# An antibody Fv against a Nocardia acyl carrier protein

The target, an acyl carrier protein from Nocardia tengchongensis: MIVLRDGLRDELAKVLGCPAAEVDDTATFEDLGIDSVFGVMFIQSVNRRYGLKEPLDLTERCRDLDELDRYLATRIPEASR

The starting Fv: VH: QVQLVQSGAEVRKPGASVTVSCKTSGYTFEDHPIVWVRQAPGQGLEWMGVIFPEDDYAYFAQKFKGRVTLTRDTSTSTVFMELSSLRSDDTAIYYCARINILDMPPGNIRYFDFWGQGTLVTVSS VL: DIVMTQSPLSLPVTPGEAASISCRSSQSLLGIFGKNQLDWYLQKPGQSPQLLIYLASNRFTGVPHRFSGSGSGTEFTLKISRVEAEDVGVYYCMQRRRGYTFGQGTKVEIK

A model of the two together, with the target as the first chain:
Amino acid sequence: MIVLRDGLRDELAKVLGCPAAEVDDTATFEDLGIDSVFGVMFIQSVNRRYGLKEPLDLTERCRDLDELDRYLATRIPEASR
Amino acid sequence: QVQLVQSGAEVRKPGASVTVSCKTSGYTFEDHPIVWVRQAPGQGLEWMGVIFPEDDYAYFAQKFKGRVTLTRDTSTSTVFMELSSLRSDDTAIYYCARINILDMPPGNIRYFDFWGQGTLVTVSS
Amino acid sequence: DIVMTQSPLSLPVTPGEAASISCRSSQSLLGIFGKNQLDWYLQKPGQSPQLLIYLASNRFTGVPHRFSGSGSGTEFTLKISRVEAEDVGVYYCMQRRRGYTFGQGTKVEIK
């Protein structure tokens, strides 16, 4: 759970162009300026990191890191989390 | 060394469809999204959509949703833009351009660094 | 949708003269991390557009230092300190905060 969240924050920080420590975990993706193009790039990076094939429009259904973390926790083998 | 080379000019009648190809070289095809932008005669630039060749996923400007299809052929490093139900105001030069995601500090990516030469599509009766 | 408005739309200049082009957005282009999602392109006559400035103020590789970008939020400026004949063409600002939207363009000509 904590390891997964850290990985998600790292990938989001890469898309946003900032250090991971500057990512506000409580902000929605919309608040962070993540539109459909940014959202696709973010989910692509998450899929690559964890070997997943989740839908590329996932940020339209998971509005922040907390929701995304909970969603992915059911889909990632424990060794990757 | 990065090149985007587009197919030649096209003439169509209203109601038809057109496909413009954009062949890429000089980089790893799957690493960069490709955007399509058009320019009507004497007018400015208008974004149409973007394709992510790695996943064959496309996202469109609202104006073109339902009329534009973006596809790719990874074996030839080529993307295709199809515009259907053509109207005379679709007469324009159509450009493909690469989104650079590899040469930037994190979060600064997504500018259009290399452009195709443009393809004139003329729609007339 | 974010609307981008450029002024002037036409800018005749004498060689060696400075030029200034403004671009205004209907919404802030500033992300919460201080990065303005605004780029400038030049389309020379008969050519495809080429990138000049990214993130409001950074010159792209090979762009002469006479080009500079400034501004933040909703107001941006491209300056050419001493216009040269090769600088003629149409200059576009483009936002990439939400999708992509170009300004109308500013045609720079030698008078």
């Amino acid at each position: 759970m904590i390891v997964l969240r850290d990985g998600l924050r790292d990938e989001l920080a890469k898309v946003l162009g900032c250090p991971a420590a500057e990512v506000d975990d409580t902000a929605t993706f919309e608040d962070l300026g993540i539109d459909s193009v940014f959202g696709v790039m973010f989910i692509q990076s998450v899929n690559r990191r964890y070997g997943l094939k989740e839908p590329l429009d996932l940020t339209e259904r998971c509005r922040d890191l907390d929701e995304l973390d909970r969603y992915l926790a059911t889909r990632i083998p424990e060794a990757s989390r | 060394q990065v090149q985007l080379v587009q197919s030649g000019a096209e003439v169509r009648k209203p109601g038809a469809s057109v496909t413009v190809s954009c062949k890429t070289s000089g980089y790893t095809f799957e690493d960069h999204p490709i955007v399509w932008v058009r320019q009507a005669p004497g007018q400015g630039l208008e974004w149409m959509g973007v394709i992510f060749p790695e996943d064959d996923y496309a996202y469109f400007a609202q104006k073109f949703k339902g009329r534009v299809t973006l596809t790719r052929d990874t074996s030839t490093s080529t993307v295709f833009m199809e515009l259907s139900s053509l109207r005379s105001d679709d007469t324009a030069i159509y450009y493909c351009a690469r989104i650079n995601i590899l040469d930037m500090p994190p979060g600064n990516i997504r500018y259009f660094d290399f452009w195709g030469q443009g393809t004139l599509v003329t729609v007339s009766s | 949708d974010i609307v981008m408005t450029q002024s002037p739309l036409s800018l005749p200049v004498t060689p060696g003269e400075a030029a200034s082009i403004s671009c205004r957005s209907s919404q802030s282009l500033l992300g919460i991390f201080g990065k303005n999602q605004l780029d400038w392109y030049l389309q020379k006559p008969g050519q495809s557009p080429q990138l000049l400035i990214y993130l409001a103020s950074n010159r792209f590789t090979g762009v002469p230092h006479r080009f500079s970008g400034s501004g933040s939020g909703t107001e941006f400026t491209l300056k050419i300190s001493r216009v040269e004949a090769e600088d003629v063409g149409v200059y576009y600002c483009m936002q990439r905060r939400r999708g992509y939207t170009f300004g109308q363009g500013t045609k720079v000509e030698i008078k």

The site is largely helical, with hydrophobic Val37, Phe38, Val40 and Met41 lying between acidic Glu30, Asp31 and Asp35 and polar Gln44 and Arg48. Binder residues carry H: or L: for the heavy or light chain, numbered sequentially along each; unprefixed residues are the target's.

All structures and binding changes here come from computation on each variant, not from measurement. Each candidate is compared with the parent, the best design up to that point.

## The polar edges

The first candidate has alanine in place of H:Asp55, leucine in place of H:Gly107 and histidine in place of L:Arg98, and is predicted to destabilize the complex. In the parent, H:Asp55 hydrogen-bonds to Gln44 and rests against Leu56, while the other two only graze the target. The candidate cannot be placed reliably, so its contacts offer no explanation.

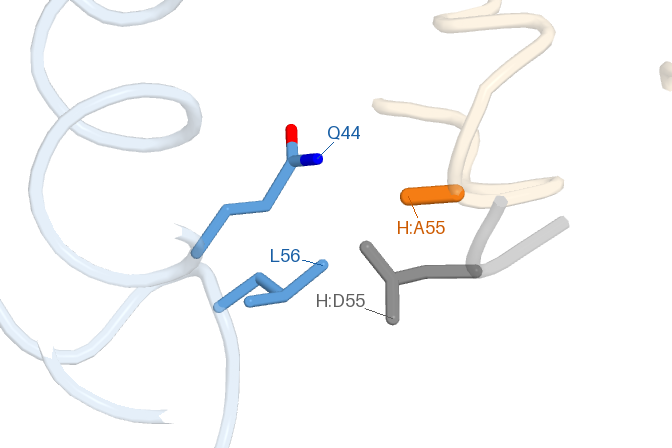
Alanine in place of H:Asp55 near Gln44 and Leu56, with the old side chain gray, the new one orange and target residues blue. Throughout, dashed lines are the polar contacts of just the one model drawn; the discussion ignores those that don't recur across predictions.

Asparagine in place of L:Gly99, in CDR-L3, is predicted to stabilize the complex. The glycine makes no lasting contact, whereas asparagine just reaches Ser36, and nearby L:Arg97 settles against Gly33. An amide suits a serine neighbor, though so light a touch may not explain the whole gain. This candidate becomes the parent.

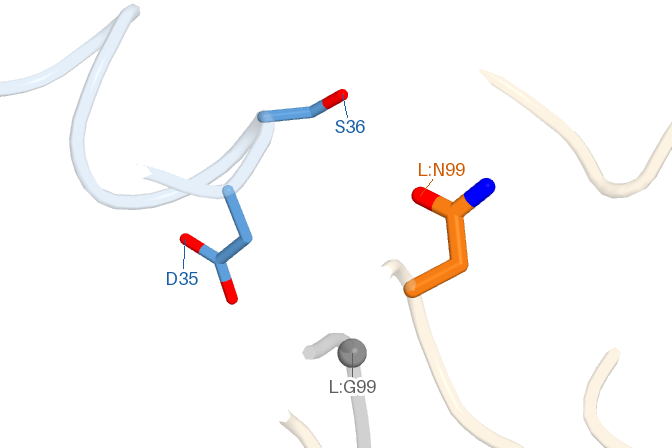
Asparagine in place of L:Gly99, with Asp35 and Ser36.

Alanine in place of H:Asp55, now with lysine in place of L:Phe33 and histidine in place of L:Arg96, is predicted to destabilize the complex. Alanine loses the hydrogen bond and most of the packing at Gln44 and Leu56, and lysine gives up the ring's contact with Cys18. Either loss could be responsible. L:96 only brushes Asp35 before and after.

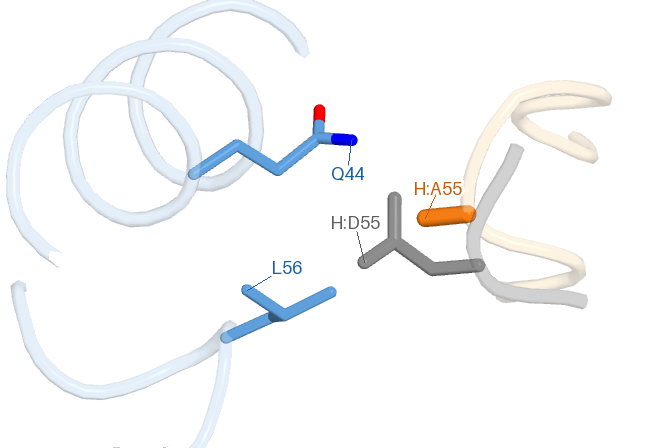
Alanine in place of H:Asp55, with Gln44 and Leu56.

## The hydrophobic center

With methionine in place of H:Gly107 and threonine in place of H:Ile109, predicted stability is essentially unchanged. Methionine packs against Val15 and Gly17, where glycine merely skimmed Leu16, but H:Arg110 leaves Met41, perhaps offsetting that. Neither residue at H:109 holds a contact. The parent stays.

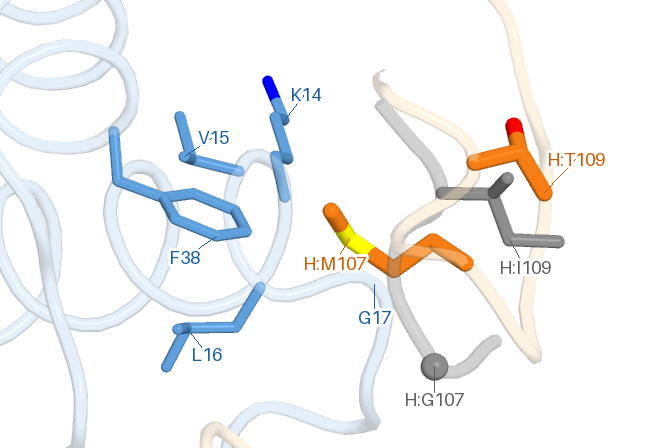
Methionine in place of H:Gly107 and threonine in place of H:Ile109 near Val15, Gly17 and Phe38, with the old binder laid onto the new pose.

Phenylalanine in place of H:Ile101, in CDR-H3, is predicted to destabilize the complex. Both side chains lie against Met41, so the ring finds no new partner. H:Arg110 gains a salt bridge to Asp35, but L:Arg97 leaves Gly33, suggesting that the extra bulk shifts the fit.

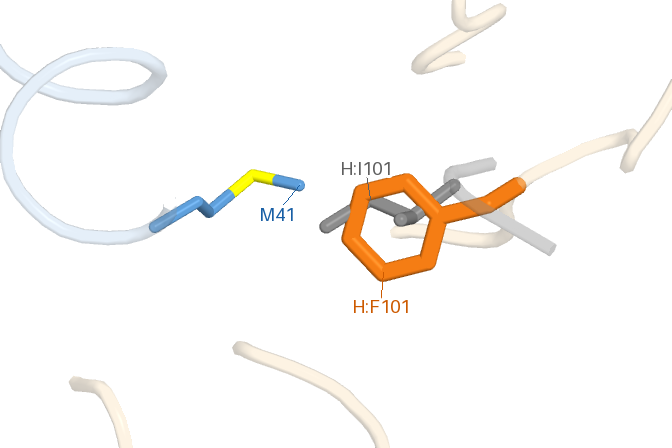
Phenylalanine in place of H:Ile101, with Met41.

Phenylalanine in place of H:Tyr59 and tryptophan in place of L:Tyr100 leave predicted stability about level. Without its hydroxyl, the H:59 ring extends its contact from Ser36 to Val37 and Val40, while tryptophan covers Val37 as tyrosine did. Contacts with Met41 and Gly33 lapse elsewhere, and neither replacement is kept.

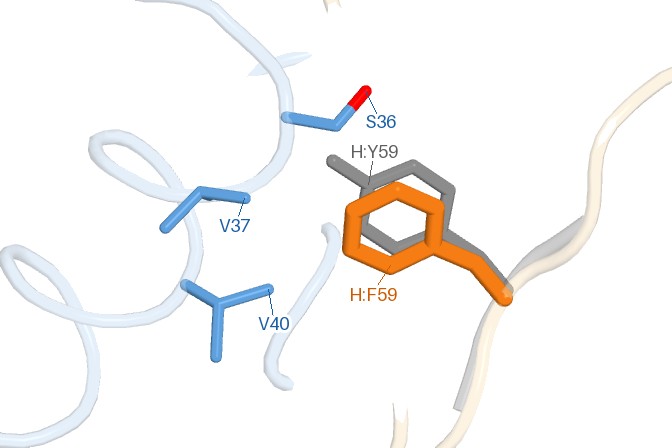
Phenylalanine in place of H:Tyr59, with Ser36, Val37 and Val40.

Arginine in place of H:Tyr57, phenylalanine in place of H:Tyr59 and tryptophan in place of H:Ile101 are together predicted to destabilize the complex severely. No dependable pose emerges. Plausibly, a charge suits Val40 and Leu56 less than the tyrosine ring does, or tryptophan crowds Met41.

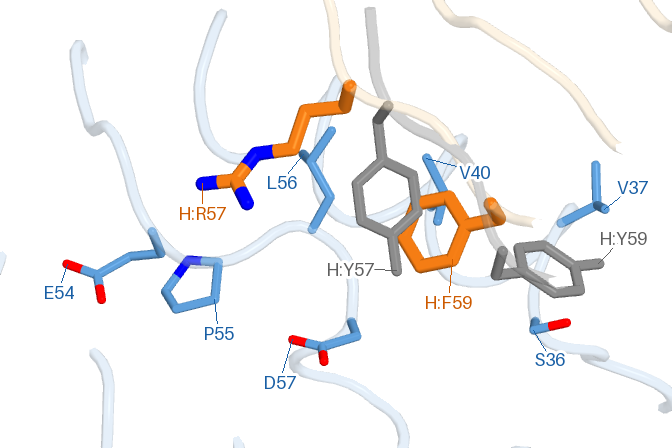
Arginine in place of H:Tyr57 and phenylalanine in place of H:Tyr59, with target residues including Ser36, Val40 and Leu56.

The next candidate combines phenylalanine in place of H:Tyr59, valine in place of H:Ile101 and phenylalanine in place of L:Tyr100, and is predicted to stabilize the complex. H:Phe59 adds Val40 to its Ser36 contact, the smaller valine still reaches Met41, and L:Phe100 stays on Val37. Trimming two hydroxyls and a carbon may let this nonpolar surface fit more closely, though no replacement can be credited alone. All three carry forward.

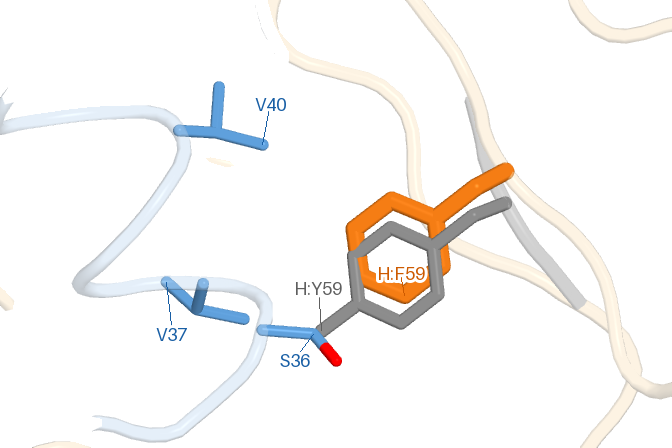
Phenylalanine in place of H:Tyr59, with Ser36, Val37 and Val40.

## Gln44 and the acidic patch

Isoleucine in place of H:Asp55, with valine in place of L:Gly31, is predicted to stabilize the complex. Isoleucine packs against Gln44 without the aspartate's hydrogen bond, so that bond appears dispensable. Valine rests on Asp31 and Gly33, where glycine hardly made contact. CDR-H3 also gains packing on Val37, Phe38 and Val15, while CDR-L1 releases Leu16 and Cys18. The pair enters the parent.

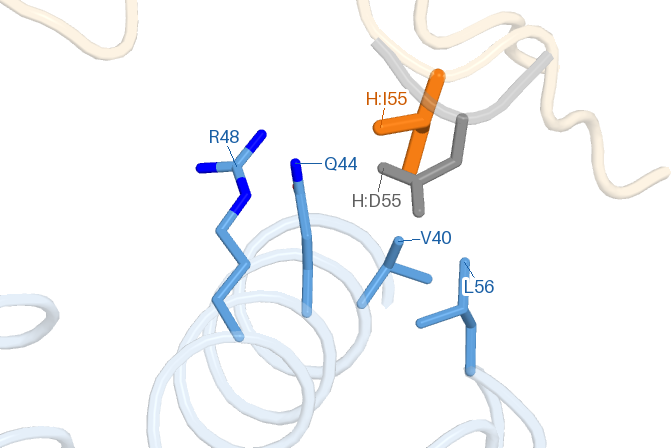
Isoleucine in place of H:Asp55, with Val40, Gln44, Arg48 and Leu56.

A large destabilization is predicted for valine in place of H:Phe52, asparagine in place of L:Gln37 and histidine in place of L:Arg97. Each shortens a side chain that was making contact. Valine loses Val37 and scarcely reaches Val40, and asparagine drops the hydrogen bond to the Gly33 backbone. Histidine hydrogen-bonds to Glu30 but lacks arginine's salt bridges to Glu30 and Asp31. The H:Glu54 salt bridge to Arg48 also disappears.

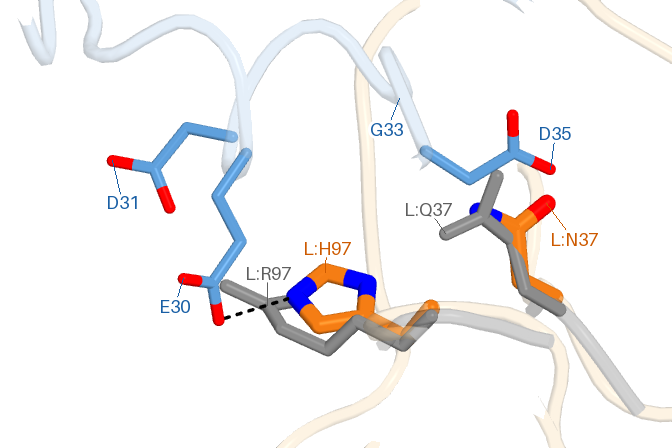
Histidine in place of L:Arg97 and asparagine in place of L:Gln37, with Glu30, Asp31, Gly33 and Asp35.

## Around Val37 and Phe38

On this parent, methionine in place of H:Gly107 and threonine in place of H:Ile109 make little difference to predicted stability. Methionine only skims the surface around Leu16 and Leu32, and threonine loses the isoleucine's contact with Phe38. H:Arg110 pairs with Asp35 as H:Tyr111 loses its hydrogen bond there, possibly an even trade. Neither replacement is kept.

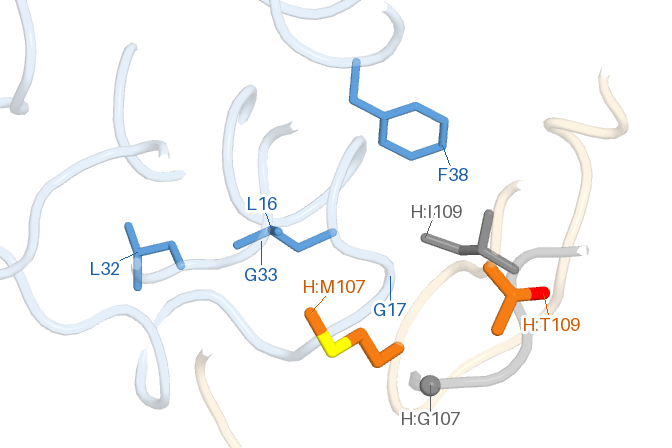
Methionine in place of H:Gly107 and threonine in place of H:Ile109, with Leu16, Gly17, Leu32, Gly33 and Phe38.

Isoleucine in place of H:Phe52, tryptophan in place of H:Tyr111 and serine in place of L:Phe100 are predicted to destabilize the complex greatly. All three original rings pack against Val37, and none of their successors does. Isoleucine retains Val40, but the other two make no stable contact, which also costs the tyrosine's hold on Asp35 and Phe38. Uncovering Val37 is a likely cause.

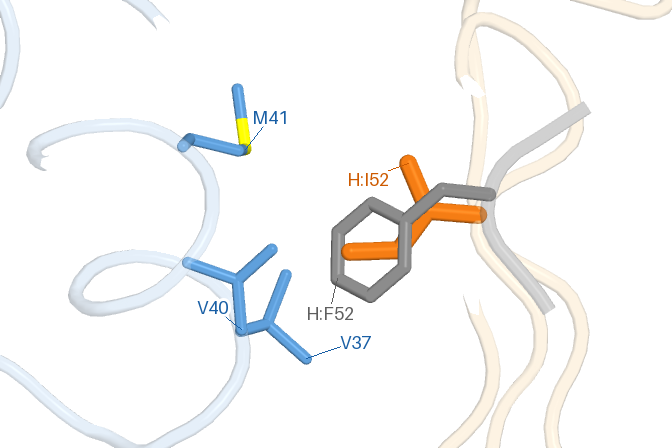
Isoleucine in place of H:Phe52, with Val37, Val40 and Met41.

Tyrosine in place of H:Phe59, threonine in place of H:Ile109 and tyrosine in place of H:Arg110 have no clear effect on predicted stability. H:Tyr59 exchanges packing on the two valines for a hydrogen bond to the Val37 backbone, and threonine mostly withdraws from Phe38. Where arginine had no settled contact, H:Tyr110 hydrogen-bonds to Asp35 and lies against Val37 and Phe38. Other CDR-H3 contacts fade, perhaps cancelling the gain, and the parent stands.

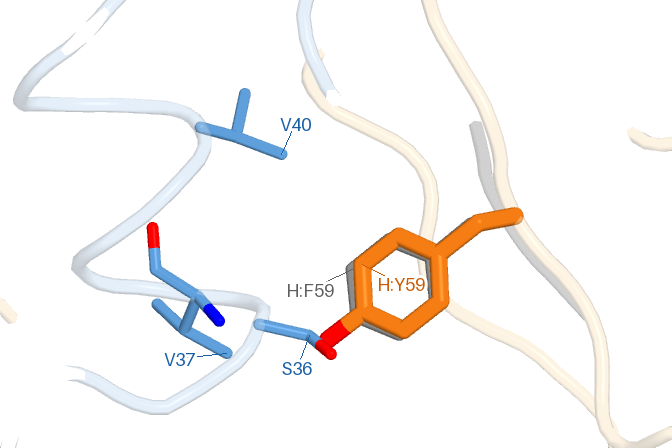
Tyrosine in place of H:Phe59, with Ser36, Val37 and Val40.

Pairing tyrosine in place of H:Phe59 with glutamate in place of L:Arg97 is predicted to destabilize the complex. Tyrosine keeps Ser36 and Val40 but loses Val37. Glutamate removes the salt bridges to Glu30 and Asp31 and sets a negative charge beside Glu30. Since the previous candidate tolerates the tyrosine, the charge reversal is the likelier cause.

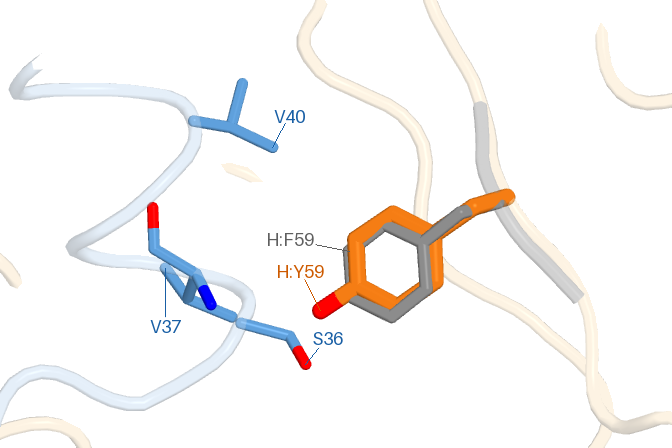
Tyrosine in place of H:Phe59, with Ser36, Val37 and Val40.

Leucine in place of H:Tyr57, threonine in place of H:Val101 and phenylalanine in place of H:Pro106 bring a large predicted destabilization. The pose is too uncertain to read. The replacements remove the ring from Val40 and Leu56, put a hydroxyl where valine met Phe38 and Met41, and may loosen CDR-H3 near Leu16 and Gly17. Any could contribute.

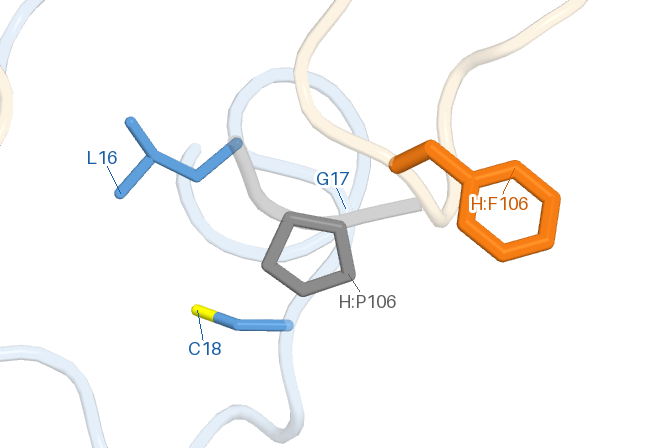
Phenylalanine in place of H:Pro106 near Leu16, Gly17 and Cys18, with the candidate laid onto the parent's pose.

Threonine in place of H:Ile109, on its own, is predicted to leave the complex about as stable. Packing on Phe38 dwindles, while H:Arg110 engages Asp35 and Gly33. The isoleucine's contact therefore seems replaceable, and the parent is retained.

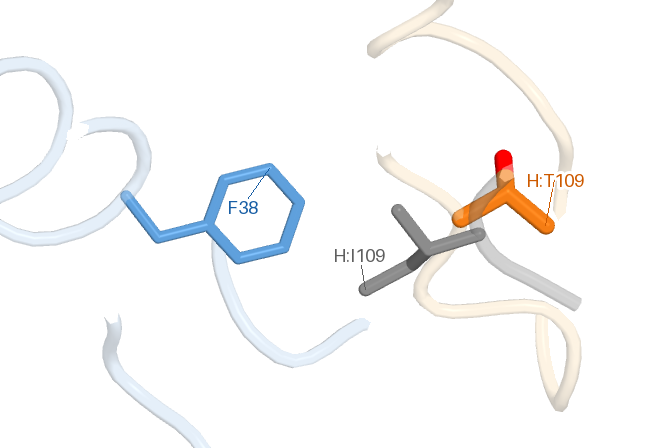
Threonine in place of H:Ile109, with Phe38.

## The interface as a whole

The best design carries H:Ile55, H:Phe59, H:Val101, L:Val31, L:Asn99 and L:Phe100. It is predicted to form a far more stable complex than the start, with a confidently modelled interface.

Its sequence: VH: QVQLVQSGAEVRKPGASVTVSCKTSGYTFEDHPIVWVRQAPGQGLEWMGVIFPEIDYAFFAQKFKGRVTLTRDTSTSTVFMELSSLRSDDTAIYYCARINVLDMPPGNIRYFDFWGQGTLVTVSS VL: DIVMTQSPLSLPVTPGEAASISCRSSQSLLVIFGKNQLDWYLQKPGQSPQLLIYLASNRFTGVPHRFSGSGSGTEFTLKISRVEAEDVGVYYCMQRRRNFTFGQGTKVEIK

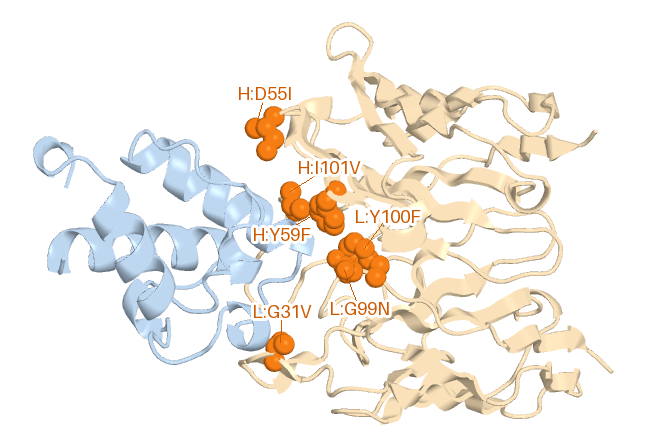
The whole final complex, with the target pale blue, the binder pale orange and side chains that differ from the start as orange spheres.

The predictions favor aromatic cover for Val37 and Val40 from H:Phe52, H:Tyr57, H:Phe59, H:Tyr111 and L:Phe100, with a compact nonpolar residue at H:101 against Phe38 and Met41. Branched hydrophobic side chains at H:55 and L:31 are favored as a pair.

Around this center, they favor complementary polar groups: L:Arg97 and L:Arg98 at the acidic patch, H:Glu54 opposite Arg48, L:Gln37 at the Gly33 backbone and L:Asn99, which hydrogen-bonds to Ser36 in the final model. H:109 tolerates threonine, and methionine at H:107 brings no apparent benefit.

The clearest replacement to avoid is a bulky ring at H:101. On evidence from combined replacements only, the predictions also disfavor alanine at H:55, a negative charge at L:97, and loss of the rings over Val37 and Val40.